A nanobody against a DUF4325 protein from Pedobacter kyungheensis

The surface this nanobody covers on its target, a DUF4325 domain-containing protein from Pedobacter kyungheensis, has two parts. One is a pair of strands and the turn between them, rich in valine, leucine, methionine and proline. The other lies alongside, where a helix meets the sheet.

The target sequence is: MDMRFTITVSLQGPGEKKTTYGRFCIGDDKNIAMEIFSRLSGKPENDSGFALIMEFFEEVMGLPVPCGRLYCALGELKENIAFISKEIFRIANLENKDIAPLS

The starting nanobody is: QVQLQESGGGLVQPGGSLTLSCAASGYTSSIDAMGWFRQAPGKENEGVAAISFRFRTITYADSVKGRFTISRDNAKDTVYLRMNSLKPEDTAIYYCASGNDVPGSPFPEWYWGQGTQVTVSS

This is the structural model for those sequences.
């Protein structure tokens, strides 16, 4: 499995451990990963006690290293997940050439 | 240019402990992360642990989680890897690495040390 880029979704309360609830494997293409990261909405800093956090990781020799973080409002998270899901499906169809379009 | 010097390797019995250290020198102002990677003879390199200065997070490989601890000196140019409960499969050359900020890119550029040998044997 050559998945070099991932996006996680986590929740963190004040003074609490971050809990990850979702993980998207977005492939091994650096340019595609950068484009996906650039289209997500959120803030670079958290100014509240609770945080919905999206983090971007590059896998370096099997070790996930963080390379981006966004603090999201719930609506932003919903839109981001929808976008990521569409991109993952698009990438999967391109890599699986036996999927025929619906007529 | 960043230069990385590892130390603290050696021979230890199974179940023993070692602490590796890595000192960074040269152009260190752009270092956003440091980490430890290892290569056993005849095997691919694998990541062991990393600490992100930028995001204030720590990551471990599953194979070492709970046994190894990465930490950073207050001077910020030195990291340590405390290795407890060592197993023969931990035998490897351990490399320090720094991830340096590249303007305009979310992805760092990685610089590597020369390595220090850790041998876990009866």
């Amino acid at each position: 499995m050559d998945m070099r880029f991932t996006i996680t979704v986590s929740l963190q309360g004040p003074g609490e451990k971050k809990t990850t609830y979702g993980r998207f494997c977005i492939g091994d293409d650096k340019n595609i990963a950068m484009e996906i990261f650039s289209r997500l909405s959120g803030k670079p800093e958290n100014d509240s006690g609770f945080a919905l956090i999206m983090e971007f990781f590059e896998e370096v020799m099997g070790l996930p290293v963080p390379c981006g973080r966004l603090y999201c409002a719930l609506g932003e998270l919903k839109e981001n997940i929808a976008f990521i899901s569409k991109e993952i499906f698009r990438i999967a169809n391109l890599e699986n050439k036996d999927i025929a379009p619906l007529s | 240019q960043v230069q990385l010097q590892e130390s603290g390797g050696g021979l230890v019995q199974p179940g023993g402990s070692l602490t590796l250290s890595c000192a960074a020198s040269g152009y260190t102002s752009s270092i956003d992360a440091m980490g430890w990677f290892r290569q056993a003879p005849g095997k691919e390199n694998e990541g062991v642990a990393a600490i992100s200065f930028r995001f204030r997070t720590i990551t471990y490989a599953d194979s070492v989680k709970g046994r190894f601890t990465i930490s950073r000196d207050n001077a910020k140019d030195t990291v340590y890897l405390r290795m407890n409960s060592l197993k023969p499969e931990d035998t490897a050359i351990y490399y320090c690495a720094s991830g340096n900020d590249v303007p305009g890119s979310p992805f760092p550029e990685w610089y590597w040390g020369q390595g220090t040998q850790v041998t876990v044997s009866s």

Residues are numbered sequentially along each chain, without an antibody numbering scheme. At the outset, the binder's framework gathers around target Met61 in the turn, while CDR2 follows the target strand from Leu63 to Arg69. CDR3 spans both parts, reaching target Val60 and Val65 as well as Lys30 and Met34 on the helix.

All structures and outcomes here are a model's predictions, plausible but untested by experiment. Each design is made from, and compared with, the best one so far, called the template.

The first design, Phe107→Asp in CDR3, is far less likely to bind, by the model. In the template, the phenyl ring lies between helix and sheet against target Phe5, Lys30, Met34, Glu58 and Cys67. With aspartate, the model cannot place the nanobody reliably. Putting a carboxylate among nonpolar groups, next to a glutamate, is probably too costly.

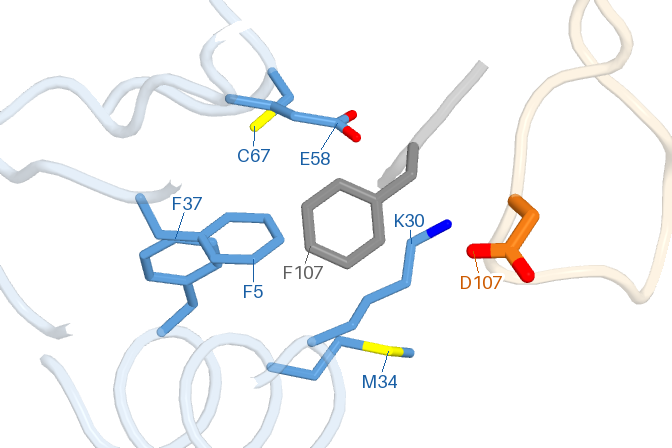
Phe107→Asp laid onto the template's pose, with the old side chain gray, the new one orange, and target residues including Phe5, Met34 and Glu58 blue. Here and below, any dashes link polar atoms that lie close in one sampled model; the text goes by what most predictions agree on, which may be fewer bonds.

With Phe107→Trp, computed binding goes down. The indole keeps most of the phenyl ring's neighbors, trading target Glu58 for Ala33, while over in CDR2 the backbone hydrogen bond from Phe55 to target Arg69 disappears. The larger ring may be more than this space comfortably holds.

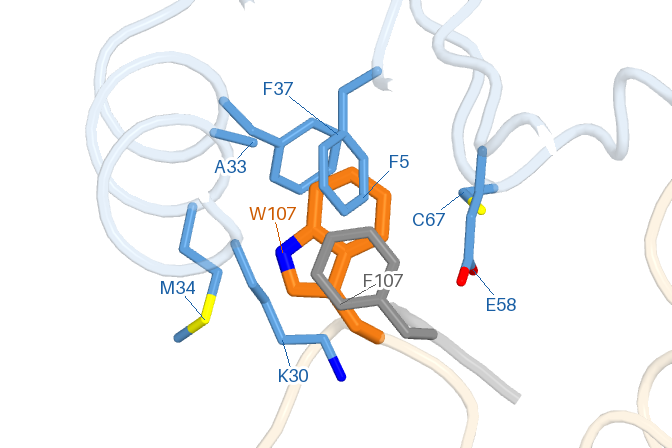
Phe107→Trp among target Phe5, Lys30, Ala33, Met34 and Cys67.

Combining Ala33→Val in CDR1 with Gly104→Arg and Pro108→Gly in CDR3 leaves predicted binding about where it was. The valine gains contact with target Val65, and the arginine rests on target Met34, which the old glycine only grazed. Position 108 stays marginal, and binder Thr59 loses target Leu63. Gains and losses may cancel, and the template is unchanged.

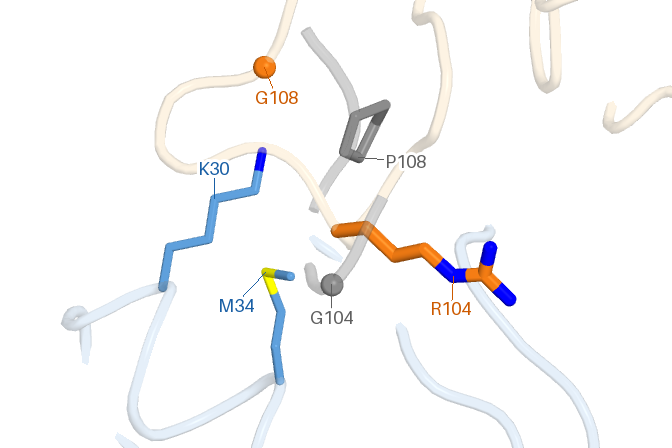
Gly104→Arg and Pro108→Gly near target Lys30 and Met34, with the old binder laid onto the new pose.

Arg54→Asn, in CDR2, is predicted to diminish binding. The arginine only brushes target Cys67, and the shorter, neutral asparagine finds no consistent partner. So small a change in contacts does not explain the result.

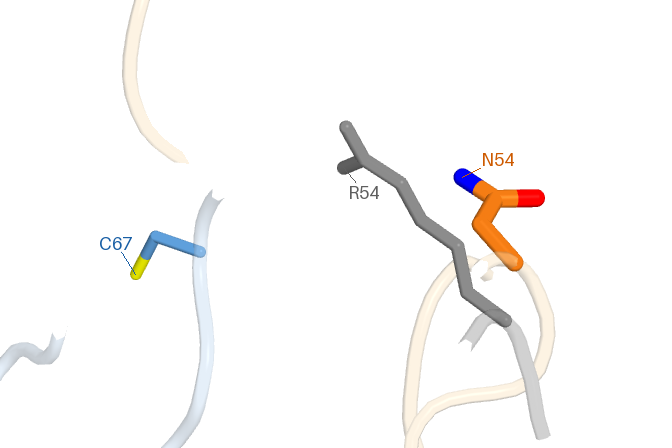
Arg54→Asn beside target Cys67.

A design carrying Thr59→Asp, Pro106→Ile and Phe107→Trp sends computed binding sharply down, and has no dependable pose. All three sites touch the target in the template: Thr59 lies against Leu63 and Pro64 and hydrogen-bonds to the latter's backbone, Pro106 rests on Met34, and Phe107 sits between helix and sheet. The tryptophan is unfavorable alone, but the further loss cannot be assigned to any one substitution.

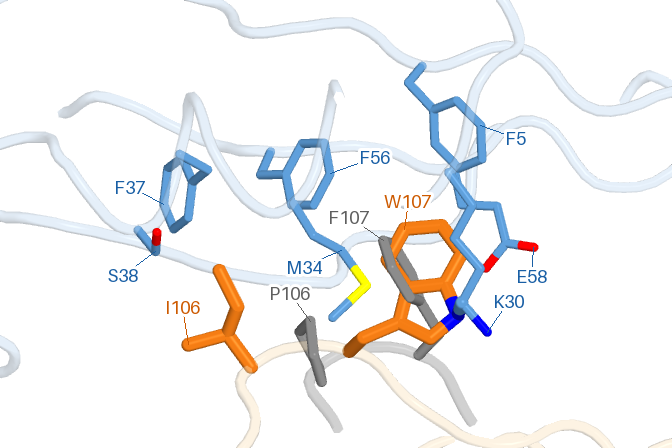
Phe107→Trp and Pro106→Ile with target residues including Phe5, Met34, Phe37 and Ser38.

On its own, Pro108→Gly makes the nanobody less likely to bind, by the model. The proline skims target Glu58, and the glycine makes only glancing contact with that residue and Lys30. However, binder Pro106 comes off target Met34, which suggests that the rigid ring at 108 helps hold CDR3 in shape. The accompanying substitutions may have compensated when this glycine appeared earlier.

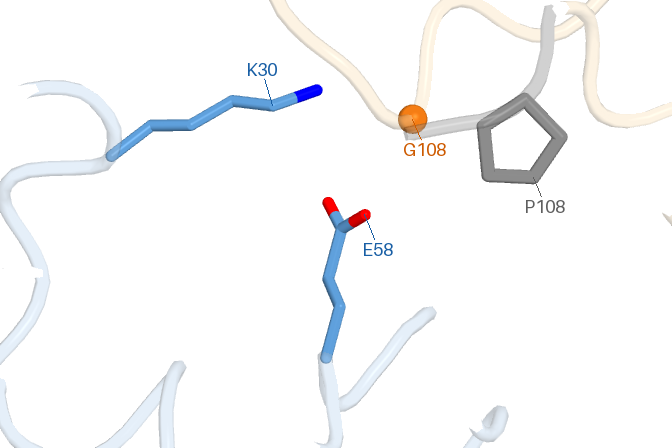
Pro108→Gly near target Lys30 and Glu58.

Computed binding goes down with Ser52→Leu in CDR2. Both side chains lie against target Pro66, so the added bulk brings no new partner, and binder Phe55 loses its backbone hydrogen bond to target Arg69. Leucine may nudge the loop out of its preferred seating.

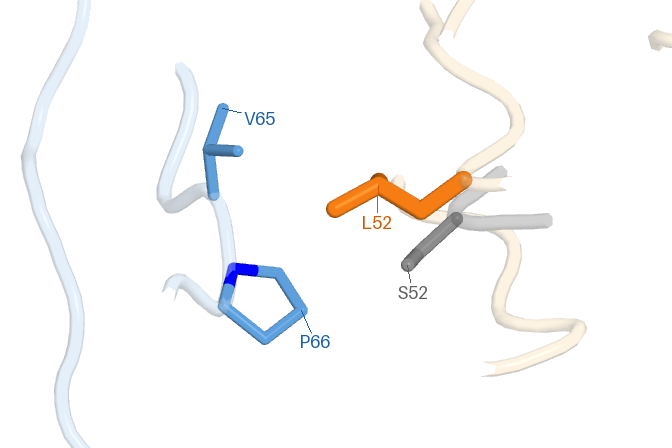
Ser52→Leu beside target Val65 and Pro66.

In the same loop, Phe55→Ile is predicted to diminish binding. The ring lies along target Pro66, Cys67, Gly68 and Arg69. Isoleucine keeps the backbone hydrogen bond to Arg69 but no longer reaches Cys67. Glycine leaves a strand's backbone exposed, and a flat ring probably covers such a surface better than a branched chain does.

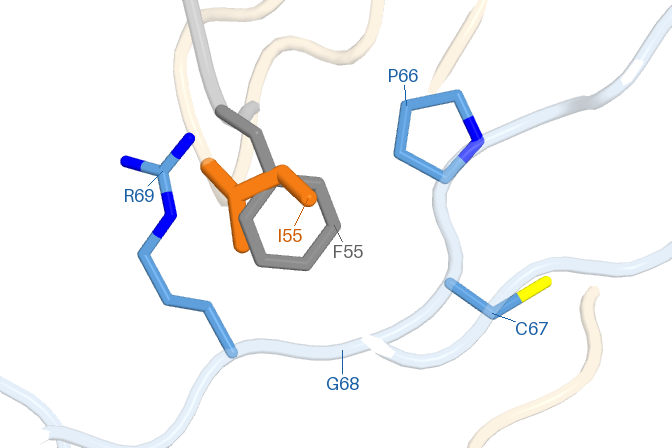
Phe55→Ile along target Pro66, Cys67, Gly68 and Arg69.

The design with Trp110→Met in CDR3 is much less likely to bind, by the model. The tryptophan covers target Val60 and Val65, on either side of the turn, whereas the variant has no convincing placement. Methionine is also hydrophobic, so the breadth and stiffness of the indole seem to matter.

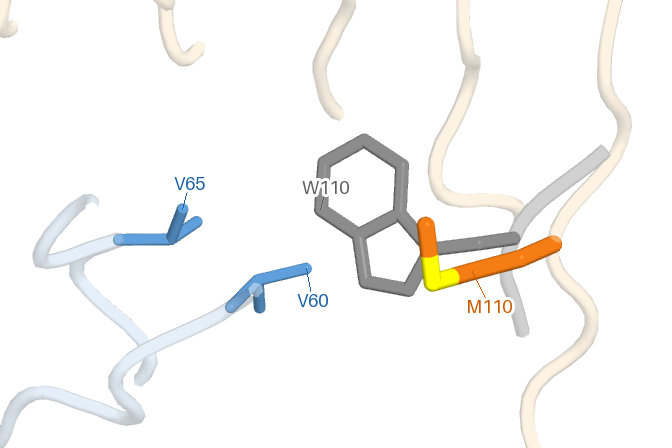
Trp110→Met laid onto the template's pose, by target Val60 and Val65.

Phe107→Leu is predicted to boost binding, and this design becomes the template. Leucine keeps target Phe5, Lys30, Met34 and Cys67, and exchanges Glu58 for Phe56. Target Glu58 now takes a hydrogen bond from binder Trp110. A smaller nonpolar group apparently fits this pocket better. The bond from binder Phe55 to target Arg69 is lost here too, so its loss alone is a poor explanation for the earlier setbacks.

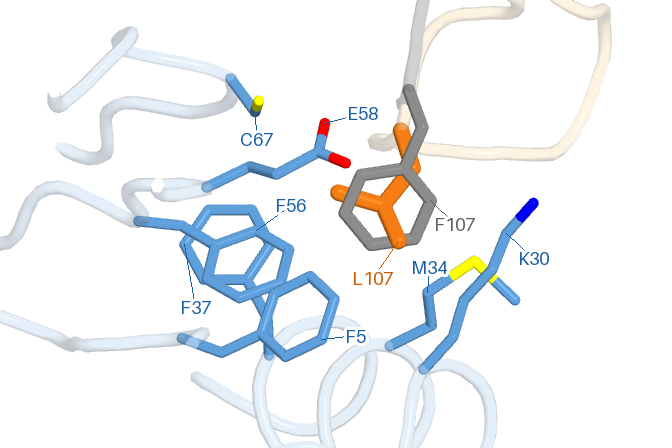
Phe107→Leu among target Phe5, Lys30, Met34, Phe56 and Glu58.

With Leu107→Ile, computed binding goes up again, and the isoleucine is carried forward. It retains target Phe5, Lys30, Met34 and Phe56 and lets go of Cys67. No new contact accounts for the gain, though branching closer to the backbone may steady the loop or match the pocket more closely.

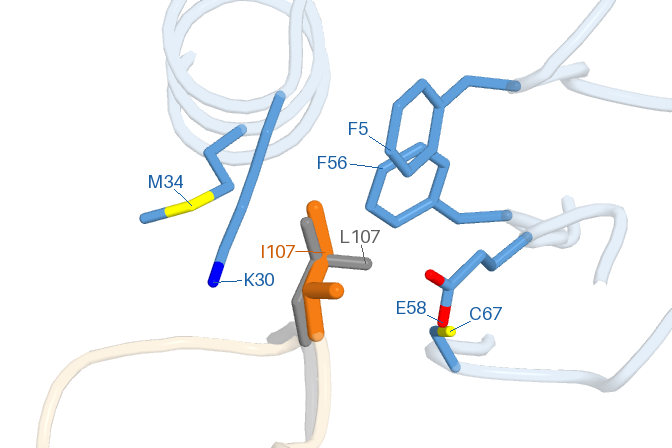
Leu107→Ile among target Phe5, Lys30, Met34 and Phe56.

Ser52→Pro greatly diminishes predicted binding. Proline sits on target Pro66 just as serine does, but its neighbors in CDR2 rearrange. Binder Ala50 settles against target Val65 and binder Thr57 hydrogen-bonds to target Lys18 and Glu55, while binder Thr59 loses its packing against target Leu63 and Pro64. Proline's restricted backbone presumably reseats the loop, although this mixed exchange does not explain so large a drop.

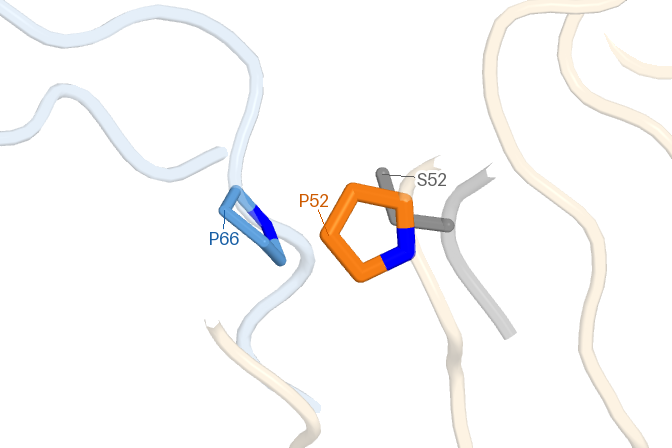
Ser52→Pro beside target Pro66.

Asp32→Asn, in CDR1, makes no appreciable difference to computed binding and is not kept. Neither the acid nor the amide holds a lasting contact with the target, so removing the charge appears to matter little in this setting.

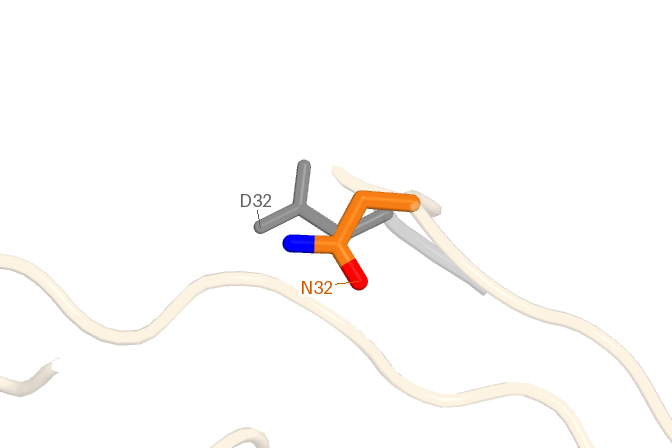
Asp32→Asn, with no target residue close enough to be drawn.

Together, Ala50→Phe, Pro106→Leu and Trp110→Asn make the nanobody far less likely to bind, by the model. The new phenylalanine covers target Leu63, Val65 and Pro66, a stretch that alanine scarcely reached, but the whole binder shifts. Residue 106 leaves target Met34 and Phe56, residue 110 gives up target Glu58, Val60 and Val65, and binder Ile107 loses target Phe5. New CDR2 contacts seem unable to make up for dislodging CDR3, though no single substitution can be blamed.

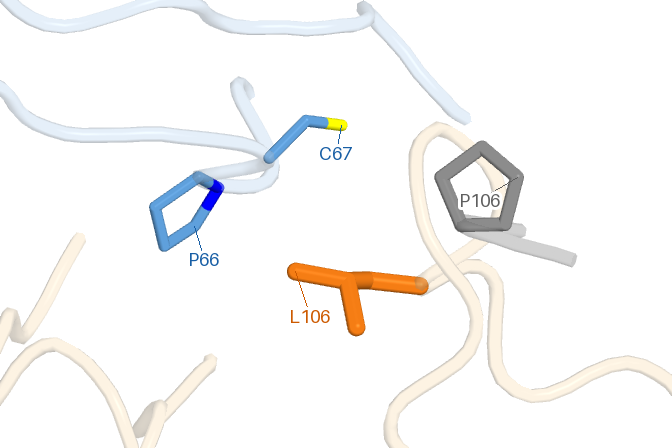
Pro106→Leu near target Pro66 and Cys67, with the old binder laid onto the new pose.

Computed binding falls steeply with Trp110→Tyr, and the model finds no trustworthy arrangement for the complex. In this template the indole both covers target Val60 and Val65 and hydrogen-bonds to target Glu58. Tyrosine is aromatic and can donate a hydrogen bond, but its smaller ring and differently placed donor probably cannot reproduce that fit.

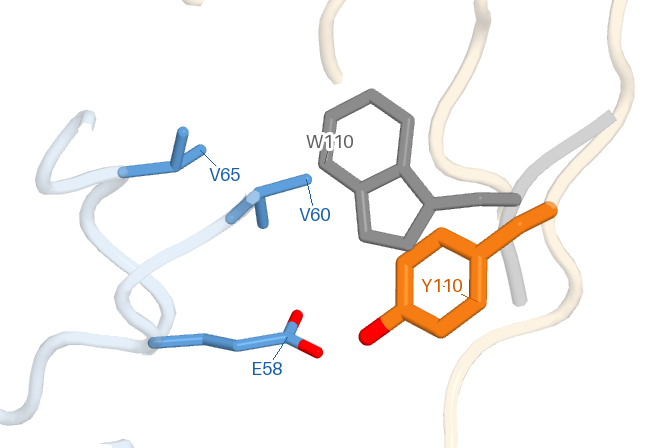
Trp110→Tyr laid onto the template's pose, by target Glu58, Val60 and Val65.

Pro108→Gly, now made next to Ile107, is predicted to diminish binding severely. The proline has only light contact with target Glu58 and Cys67, yet without it the nanobody cannot be placed with any assurance. This again points to a role in shaping CDR3, perhaps a more important one with isoleucine next door.

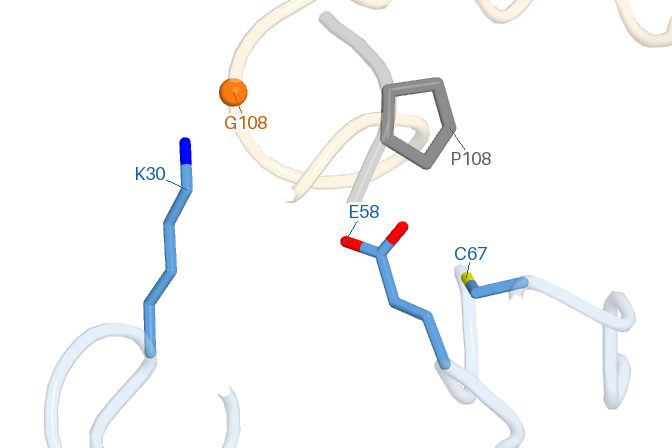
Pro108→Gly laid onto the template's pose, near target Lys30, Glu58 and Cys67.

With Ile107→Glu, the model makes binding far less likely. A nonpolar side chain nestled against target Phe5, Lys30, Met34 and Phe56 gives way to a charged one, and no reliable pose remains. As with aspartate, the nearby lysine apparently cannot repay the cost of taking a carboxylate out of water.

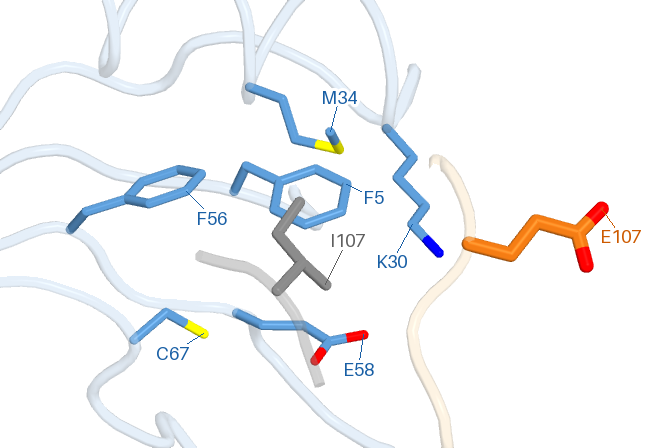
Ile107→Glu laid onto the template's pose, among target Phe5, Lys30, Met34 and Phe56.

The combination of Asp32→Asn, Ala33→Val and Ser52→Pro is predicted to boost binding, and all three enter the template. Asn32 hydrogen-bonds to the backbone of target Cys67, where aspartate had no partner. Val33 sits against target Val65, which alanine only grazed, and position 52 stays on target Pro66. Binder Ala50 also meets target Val65, and binder Arg56 forms a salt bridge with target Glu16. In exchange, binder Thr59 loses its packing on target Leu63 and Pro64, and binder Ile107 leaves target Phe56.

Alone, the proline is strongly unfavorable and the asparagine neutral, so the substitutions appear to depend on one another. Perhaps the reseated CDR2 pays off only when CDR1 also engages the strand. The valine is never tested alone, so its share is unknown.

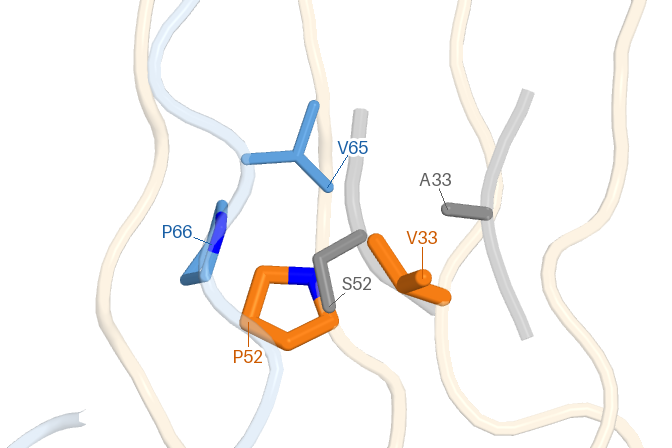
Ala33→Val and Ser52→Pro beside target Val65 and Pro66.

This design is the best overall. It differs from the start by Asp32→Asn, Ala33→Val, Ser52→Pro and Phe107→Ile, and by the model it is far more likely to bind.

Its sequence is: QVQLQESGGGLVQPGGSLTLSCAASGYTSSINVMGWFRQAPGKENEGVAAIPFRFRTITYADSVKGRFTISRDNAKDTVYLRMNSLKPEDTAIYYCASGNDVPGSPIPEWYWGQGTQVTVSS

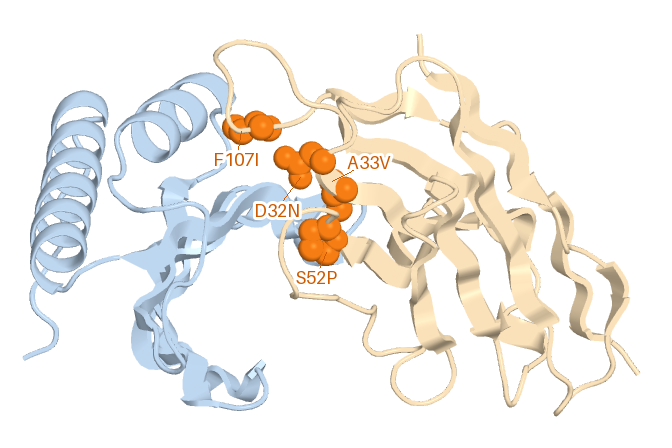
The whole final complex, with the target pale blue, the binder pale orange and the side chains that differ from the start as orange spheres.

The predictions favor a binder that puts a medium-sized aliphatic side chain between the target's helix and sheet. Isoleucine is the best of those tried at 107, ending up against target Phe5, Lys30, Ala33, Met34 and Phe37, with binder Pro106 beside it on the helix. They also favor tryptophan at 110 over target Val60 and Val65, proline at 108, and a flat phenylalanine at 55 along the target strand from Pro66 to Arg69. Framework Phe37, Asn45, Gly47 and Trp112 stay around target Met61, though no substitution tests them.

Along the target's strands, the model prefers binder Asn32, Val33 and Pro52 as a set, combining compact nonpolar packing with a hydrogen bond to the target backbone. Binder Arg56, Thr57 and Thr59 add polar contacts alongside. The things to avoid, by these predictions, are an acid or a larger ring at 107, smaller stand-ins for Trp110, glycine at 108, asparagine at 54, isoleucine at 55, and leucine or proline introduced alone at 52.